# Tuning a minibinder against a MaoC/PaaZ protein from Nocardia brasiliensis

A leucine near the start of a target helix lay at the heart of this binding site, flanked by polar loop residues on one side and an open β-strand edge on the other. The target was a MaoC/PaaZ C-terminal domain-containing protein from Nocardia brasiliensis, and its partner was a 72-residue minibinder. Every structure and effect described here came from computational prediction, and none was confirmed by experiment.

Target sequence: PPPPPPRGARAHPYTPIFWGPFSRGAPPPGPPREPSPPHAFDERLRTRAPDWTAAQTFDADQTFRYAEAAGDPMPIHLDDDFAKAMGLPGIIVHGLCTIAFVSHALLTRVSPDVPARLKRLAVRLSSPAQPGQTITTSAWSAGRGRYVFETRSDSGKFVIQDGLAEFAHAQEETT

Starting binder: QTNLESLRRMNELLDRNPNGTVIIERLGDGRSRFRFRPPPPPPPDPPDPPPDDDELEFDFRRPLRIAFGDLQ

Predicted complex (target, then binder):
Amino acid sequence: PPPPPPRGARAHPYTPIFWGPFSRGAPPPGPPREPSPPHAFDERLRTRAPDWTAAQTFDADQTFRYAEAAGDPMPIHLDDDFAKAMGLPGIIVHGLCTIAFVSHALLTRVSPDVPARLKRLAVRLSSPAQPGQTITTSAWSAGRGRYVFETRSDSGKFVIQDGLAEFAHAQEETT
Amino acid sequence: QTNLESLRRMNELLDRNPNGTVIIERLGDGRSRFRFRPPPPPPPDPPDPPPDDDELEFDFRRPLRIAFGDLQ
């Protein structure tokens, strides 16, 4: 039984950047219109220290708030015993919640005044995060508004690998 | 049918497919598109590949602000 969440505890003081405007539900399925864009990841960037890092902590009640807001009450996010019976270490954070946190970290560091500049985000969700964990995103500029990034939990596991974020050029505000 | 149903379905894909890849793109008309690829199978002796749909696409028009605290 979930306890009531603590009021105001661990709330981040930032507004999350929405990940693009919502559309109505997906068009009927058919062949994809285009192949998935490839990740253009230059491994040499990892031989250098990241250009920045950002740490974010999931609240103890994070999954309960997300499940209520997104309408996704899957028990692996809400019921510790159920999650353990499924072979997980306990309840896990929703993948889209992790993506929203990382999107916010990227926007805050790269384009806090013009969030619409973030045009594309690609991530591979390697391991789930858990409520109460801190995740740390490390990012390298790859030129032309592109950033490659990775996210680790405080357990040392990768939460996100093969991260790529693409921002439109700020100075090319075409007139 | 609704934006909430789409979010639930996308999270279900992520739950069932650890190590999968998500790609989100803003479209030029103010919408965003979500694509998901499950991970490729490990490379032992290969089984016959199933004719699975490796990509699913969802379009979003409204920001994904739903679950974040004073993001709230």

That leucine, target L96, met M10, N11 and L14 of the binder's first helix. The binder's first strand, from N19 to R26, paired with the target strand running from K119 to L125, while its second helix touched target F22, S23, A69 and A100.

Each variant was compared with the parent sequence, meaning the best design up to that point. Residues belong to the binder unless identified as the target's.

## R37→Q and F68→L

R37, in the second strand, rested against target S36, and F68, in the second helix, against target A100. Predicted affinity was essentially unchanged, so the parent sequence stayed. Q37 hydrogen-bonded to target S36, while L68 had no lasting contact in the shifted pose. The aromatic ring appeared dispensable in this arrangement.

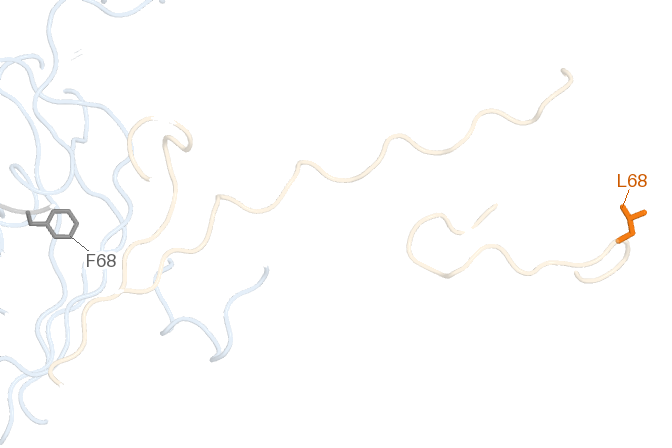
F68→L with the old binder laid onto the new pose, old side chain gray and new orange; target residues are blue in close-ups, but none was near enough to draw here. Throughout, dashed lines are the polar contacts of just the one model drawn; some don't hold up in repeat predictions, and the text doesn't count them.

## L4→M and E25→V

L4, early in the first helix, touched target A70, and E25 lay against target R120 across the paired strands. The variant was predicted to bind much more weakly and was discarded. Both replacements kept those partners, so their contacts did not explain the loss. One possibility is that valine gave up a useful attraction between glutamate and arginine.

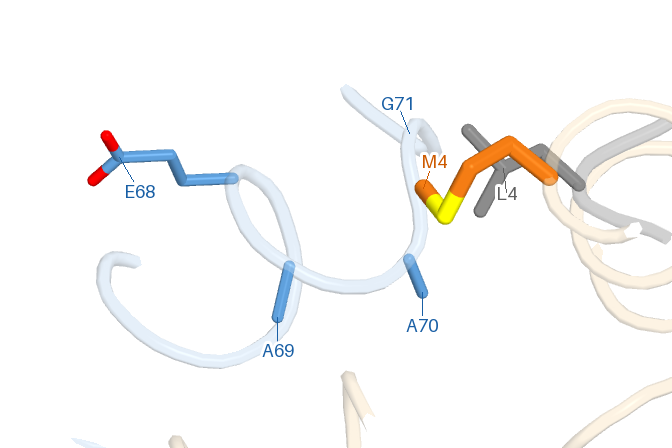
L4→M beside target E68, A69, A70 and G71.

## I66→P and L71→A

I66, in the second helix, contacted target A69, while L71 in the tail reached target Y14 and T15. The pair was computed to be about neutral and was not kept. P66 sat against target A100 and H104, and A71 made no persistent contact. This end of the binder seemed able to resettle at little cost.

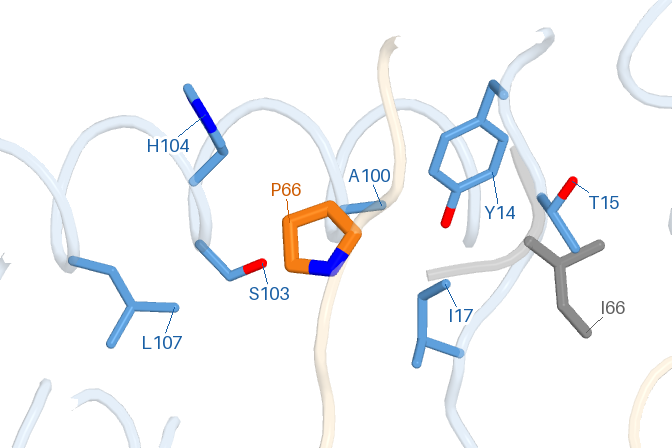
I66→P, with the old binder overlaid on the new pose, among target Y14, T15, I17, A100, S103, H104 and L107.

## G30→L and R65→W

The loop residue G30 grazed target P21, and R65 of the second helix only brushed target P16. Predicted affinity fell sharply, and the parent sequence stood. The binder adopted a different pose, with W65 against target S103, L107, P115 and L118, and L30 without a regular partner. Either the loss of a flexible glycine or the bulk of tryptophan may have upset the original fit.

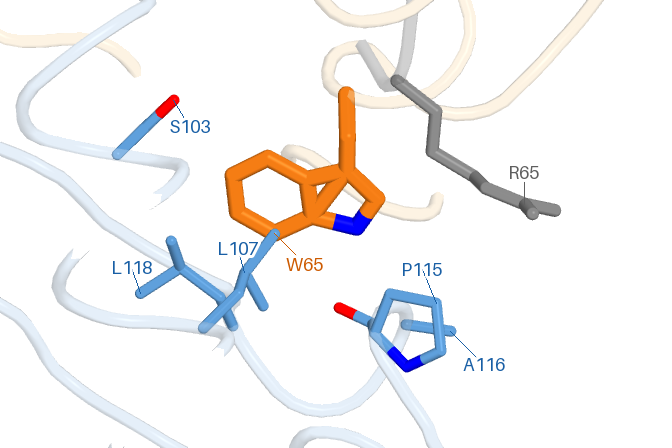
R65→W, with the old binder overlaid on the new pose, near target S103, L107, P115, A116 and L118.

## L14→F and R62→K

L14 nestled among target G95, L96 and L125, and R62, in the second helix, shared a backbone hydrogen bond with target F22. These mutations were computed to be unfavorable and were dropped. F14 retained the leucine's neighbors, whereas K62 lost the hydrogen bond, touched target P21 and approached target R24. Repulsion between positive charges or an awkward fit of the ring could have been responsible.

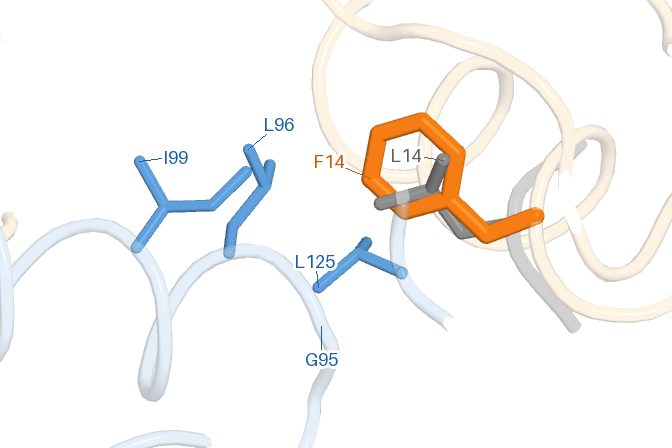
L14→F with target G95, L96, I99 and L125.

## R8→N and F60→W

From the first helix, R8 hydrogen-bonded to the backbone of target G71 and leaned on target D72. F60, in the second, touched target F22 and made a backbone bond with target S23. Predicted affinity held about level, leaving the parent sequence in place. N8 preserved the hydrogen bond, but W60 disengaged, suggesting that the grip of F60 on this target loop was worth little.

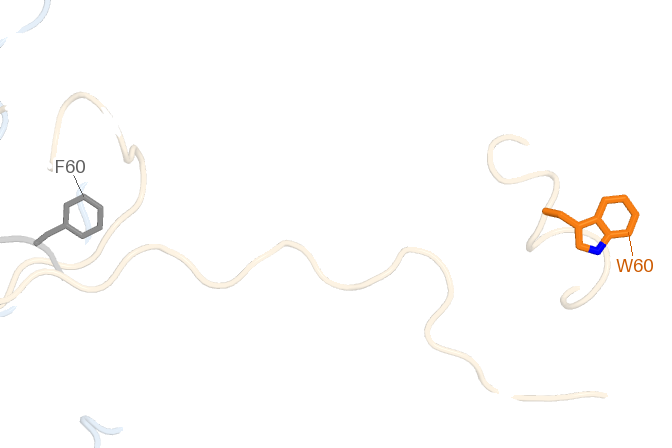
F60→W, with the old binder overlaid on the new pose and no target residue within drawing distance.

## L4→F and V22→W

L4 lay against target A70. V22, midway along the first strand, contacted target I99 and paired with the backbone of target V123. The combination was computed to be strongly unfavorable and was set aside. W22 kept the backbone bond but lost the packing, and F4 merely skimmed target W19. Either aromatic group may have been too large for its place.

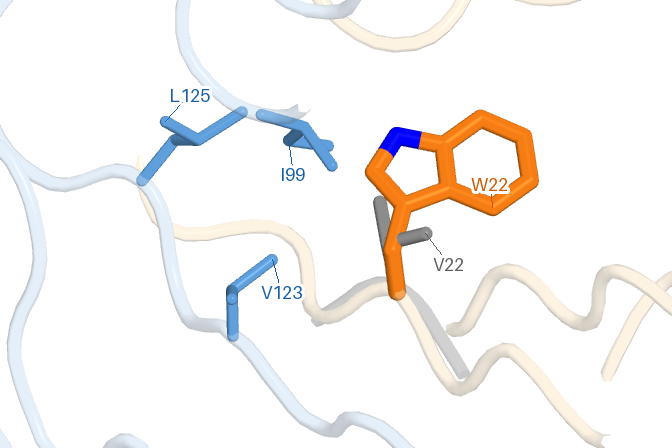
V22→W with target I99, V123 and L125.

## I23→F and S32→T

I23, in the first strand, touched target P37 and R120, while S32, in the second, formed a backbone bond with target P21. The variant was predicted to bind about as tightly as the parent sequence, which was retained. F23 met target S36, H39 and A122, and T32 packed against target W19 and bonded to its backbone. Position 23 apparently had room for a ring but gained nothing clear from it.

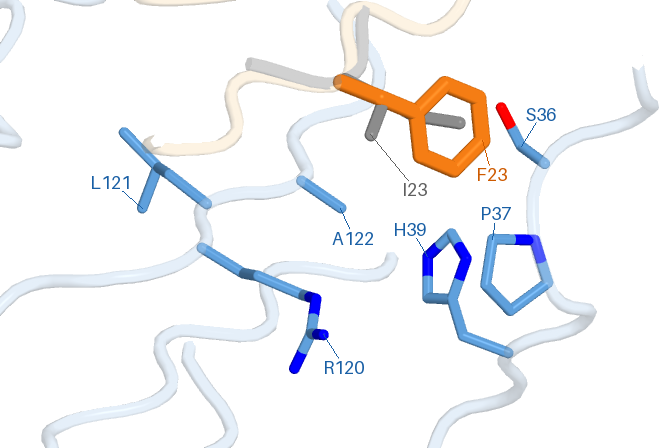
I23→F among target S36, P37, H39, R120, L121 and A122.

## L14→Y and G20→A

L14 bridged target G95, L96 and L125, and nearby G20 paired with the backbone of that same target L125. Predicted affinity fell steeply, and neither mutation was carried forward. Y14 held only target L125, A20 lost the backbone bond, and M10 left target L96. A larger ring, an added methyl group or both probably crowded this junction of helix and strand.

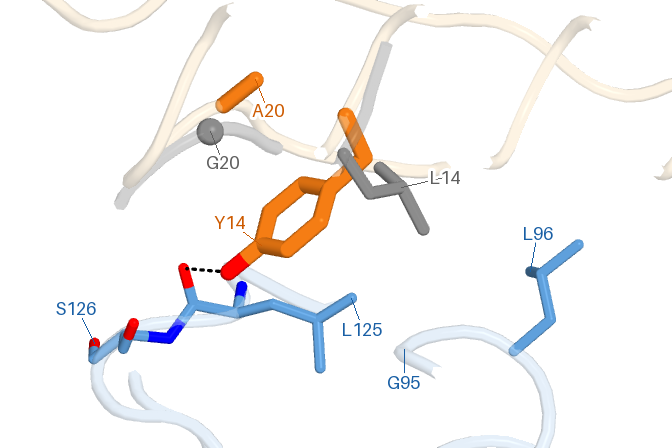
L14→Y and G20→A with target G95, L96, L125 and S126.

## L14→Q and V22→I

L14 and V22 covered adjoining nonpolar surface, the former at target G95, L96 and L125, the latter at target I99. This variant was predicted to bind more weakly and was not adopted. I22 reproduced the valine's contacts, but Q14 kept only target L125. The polar glutamine was therefore the likelier cause, although it was not tested alone.

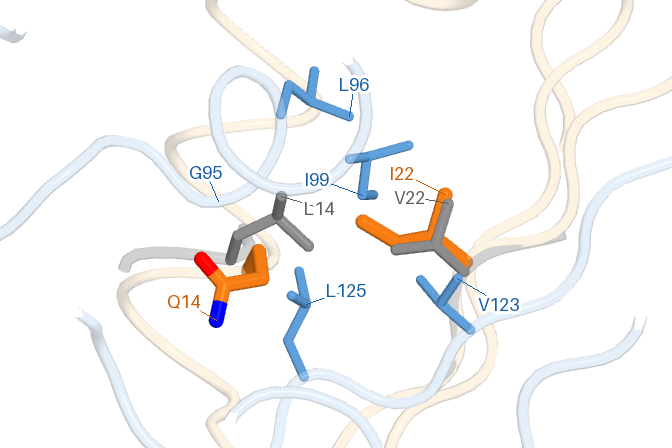
V22→I and L14→Q with target G95, L96, I99, V123 and L125.

## L14→K and F34→Y

L14 occupied its patch beside target L96, a residue that F34 of the second strand scarcely reached. A large fall in predicted affinity followed, and the parent sequence remained. K14 touched only target L125, and Y34 had no stable contact. Placing a charge on nonpolar surface was plausibly costly, though the tyrosine may also have contributed.

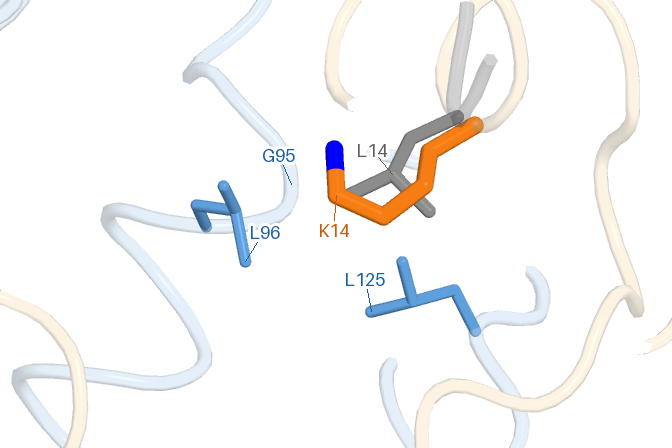
L14→K beside target G95, L96 and L125.

## N11→K and R31→H

N11 fitted against target H94 and L96 and hydrogen-bonded to the latter's backbone. R31, in the second strand, touched target S23. The mutations were computed to be unfavorable and were left behind. K11 bonded instead to the backbone of target A70 and lay against target D72 and L96, while H31 lost contact. M10 and L14 also gave up packing, suggesting that the long lysine had unseated the helix.

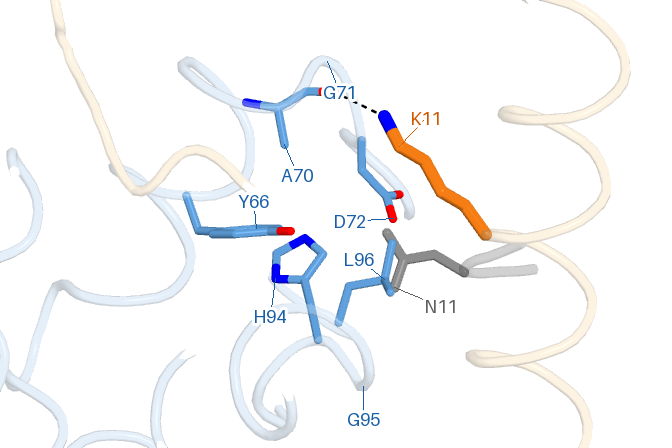
N11→K among target Y66, A70, G71, D72, H94, G95 and L96.

## N17→Y and P63→Y

N17 sat in a loop without a consistent target partner, and P63, in the second helix, lightly brushed target G20, P21 and F22. Predicted affinity rose, and this variant became the parent sequence.

The binder took a different pose, in which Y63 packed against target L96 and A100 and hydrogen-bonded to their backbones. Tyrosine suits such a surface because its ring can cover nonpolar side chains while its hydroxyl reaches the main chain. Y17 remained unengaged, making Y63 the more plausible contributor, but the mutations were not separated, and removing proline could itself have helped the helix.

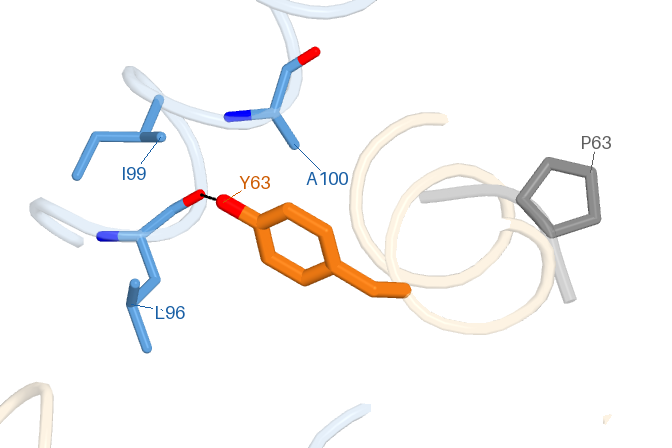
P63→Y, with the old binder overlaid on the new pose, beside target L96, I99 and A100.

## M10→L and E12→F

In the new parent sequence, M10 rested on target L96, and its helical neighbor E12 just reached target M74. The computed effect was roughly neutral, and the pair was not retained. L10 maintained the methionine's contact, and F12 packed against target F18 and M74. Extra nonpolar contact at this edge seemed to bring no net benefit.

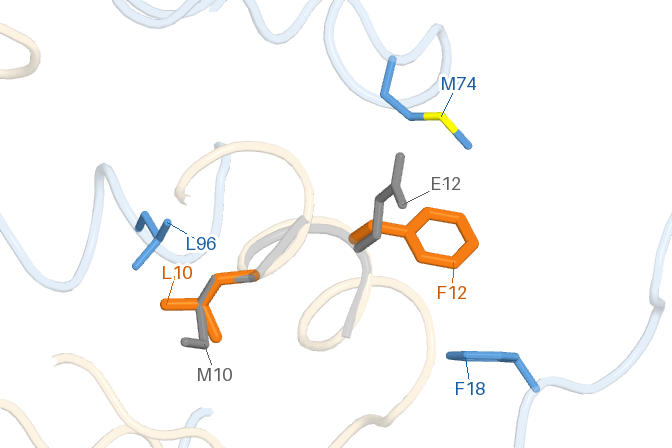
E12→F and M10→L with target F18, M74 and L96.

## P40→Y and F68→L

P40 lay in a loop with no sustained target contact, while F68 now rested against target F101 and H104. The variant was predicted to bind more tightly and took over as the parent sequence.

L68 kept the same partners, and Y40 found none. As the pose shifted, N19 gained packing against target R124, while other contacts, including that of R8 with target D72, disappeared. These changes offered no clear explanation. F68→L had earlier belonged to a neutral pair, so the gain could have reflected its new surroundings or an indirect effect of Y40.

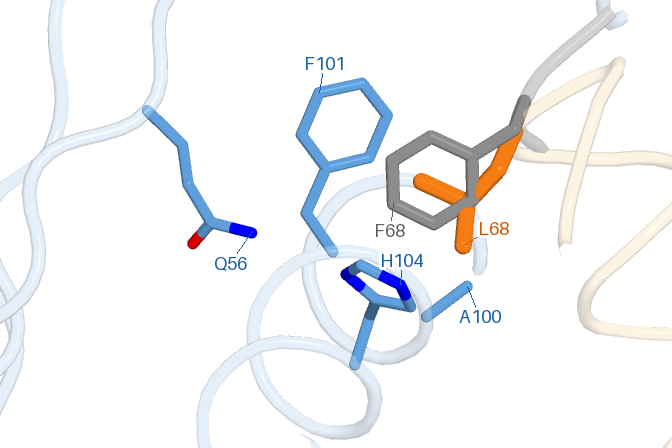
F68→L among target Q56, A100, F101 and H104.

## N11→D and D29→P

N11 contacted target H94 and L96 and bonded to the backbones of target G95 and L96, whereas the loop residue D29 had no settled partner. Predicted affinity hardly moved, and the parent sequence was kept. D11 preserved those interactions and added a hydrogen bond to target Y66, but sat near the like charge of target D72, so gain and penalty may have cancelled. P29 touched target T175.

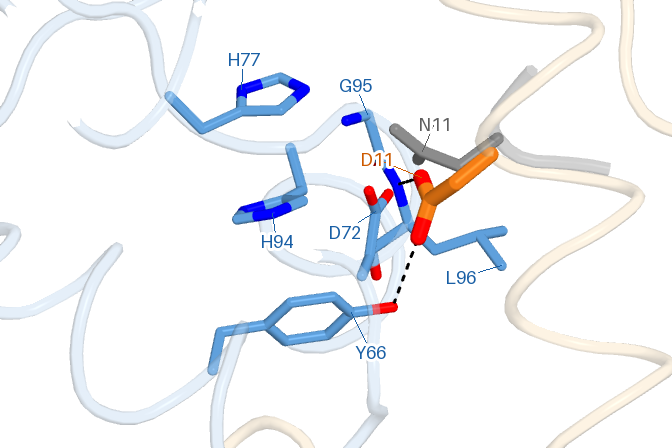
N11→D among target Y66, D72, H77, H94, G95 and L96.

## D29→P and D70→E

Neither D29 in its loop nor D70 in the tail engaged the target consistently. The variant was computed to be about neutral and did not replace the parent sequence. P29 and E70 were likewise unengaged, which probably accounted for the lack of effect, although F60 picked up a contact with target S103.

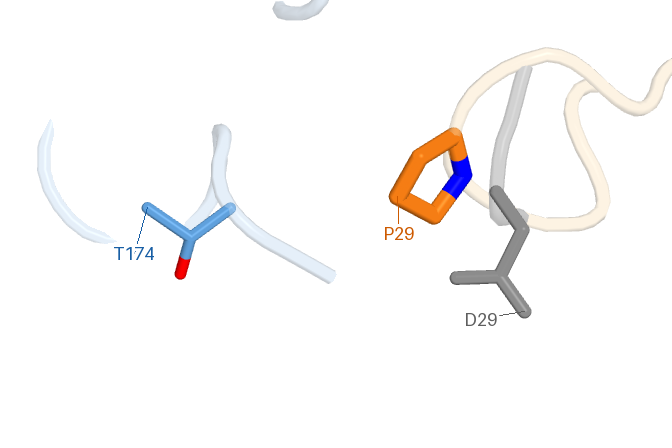
D29→P near target T174.

## The resulting design

The best design overall carried N17→Y, P40→Y, P63→Y and F68→L. It was predicted to bind more tightly than the starting binder, and its interface was modelled with confidence.

Final binder: QTNLESLRRMNELLDRYPNGTVIIERLGDGRSRFRFRPPYPPPPDPPDPPPDDDELEFDFRRYLRIALGDLQ

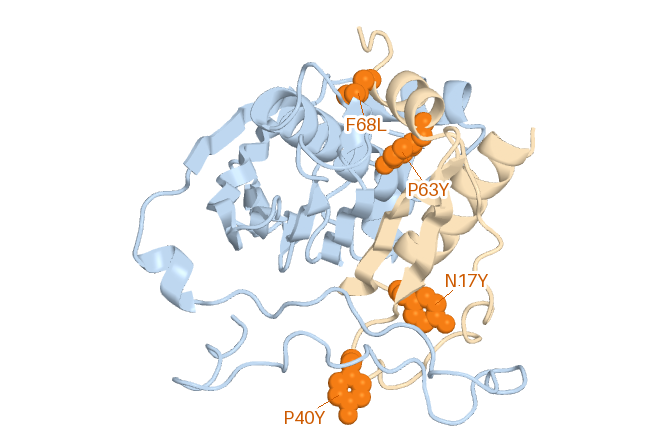
The whole final complex, with the target pale blue, the binder pale orange and the side chains that differ from the start as orange spheres.

## What the predictions favored

The predictions favored a binder that surrounded target L96 while pairing with the adjacent target strand. L7, M10, N11, L14, F34 and Y63 formed that enclosure, and D15 bonded to target H77 alongside it. Leucine was preferred at position 14, since every variant bearing phenylalanine, tyrosine, glutamine or lysine there lost predicted affinity, though each carried a second mutation. Position 11 suited a short hydrogen-bonding side chain, asparagine or aspartate, able to reach the backbone of target G95 and L96.

Strand pairing ran through N19, G20, V22, I24 and R26. Here the results supported keeping glycine at 20, a compact branched residue such as valine at 22 and, more tentatively, glutamate at 25 opposite target R120. In the second helix, the favored design placed tyrosine at 63 against target L96 and A100, and leucine at 68 against target F101 and H104.

Contacts with the target loop around F22 and S23 appeared expendable. The choices to avoid, as far as paired mutations could show, were replacing L4, putting lysine at 11, combining leucine at 30 with tryptophan at 65, and bringing bulk, polarity or charge into the close-fitting region around binder positions 14, 20 and 22.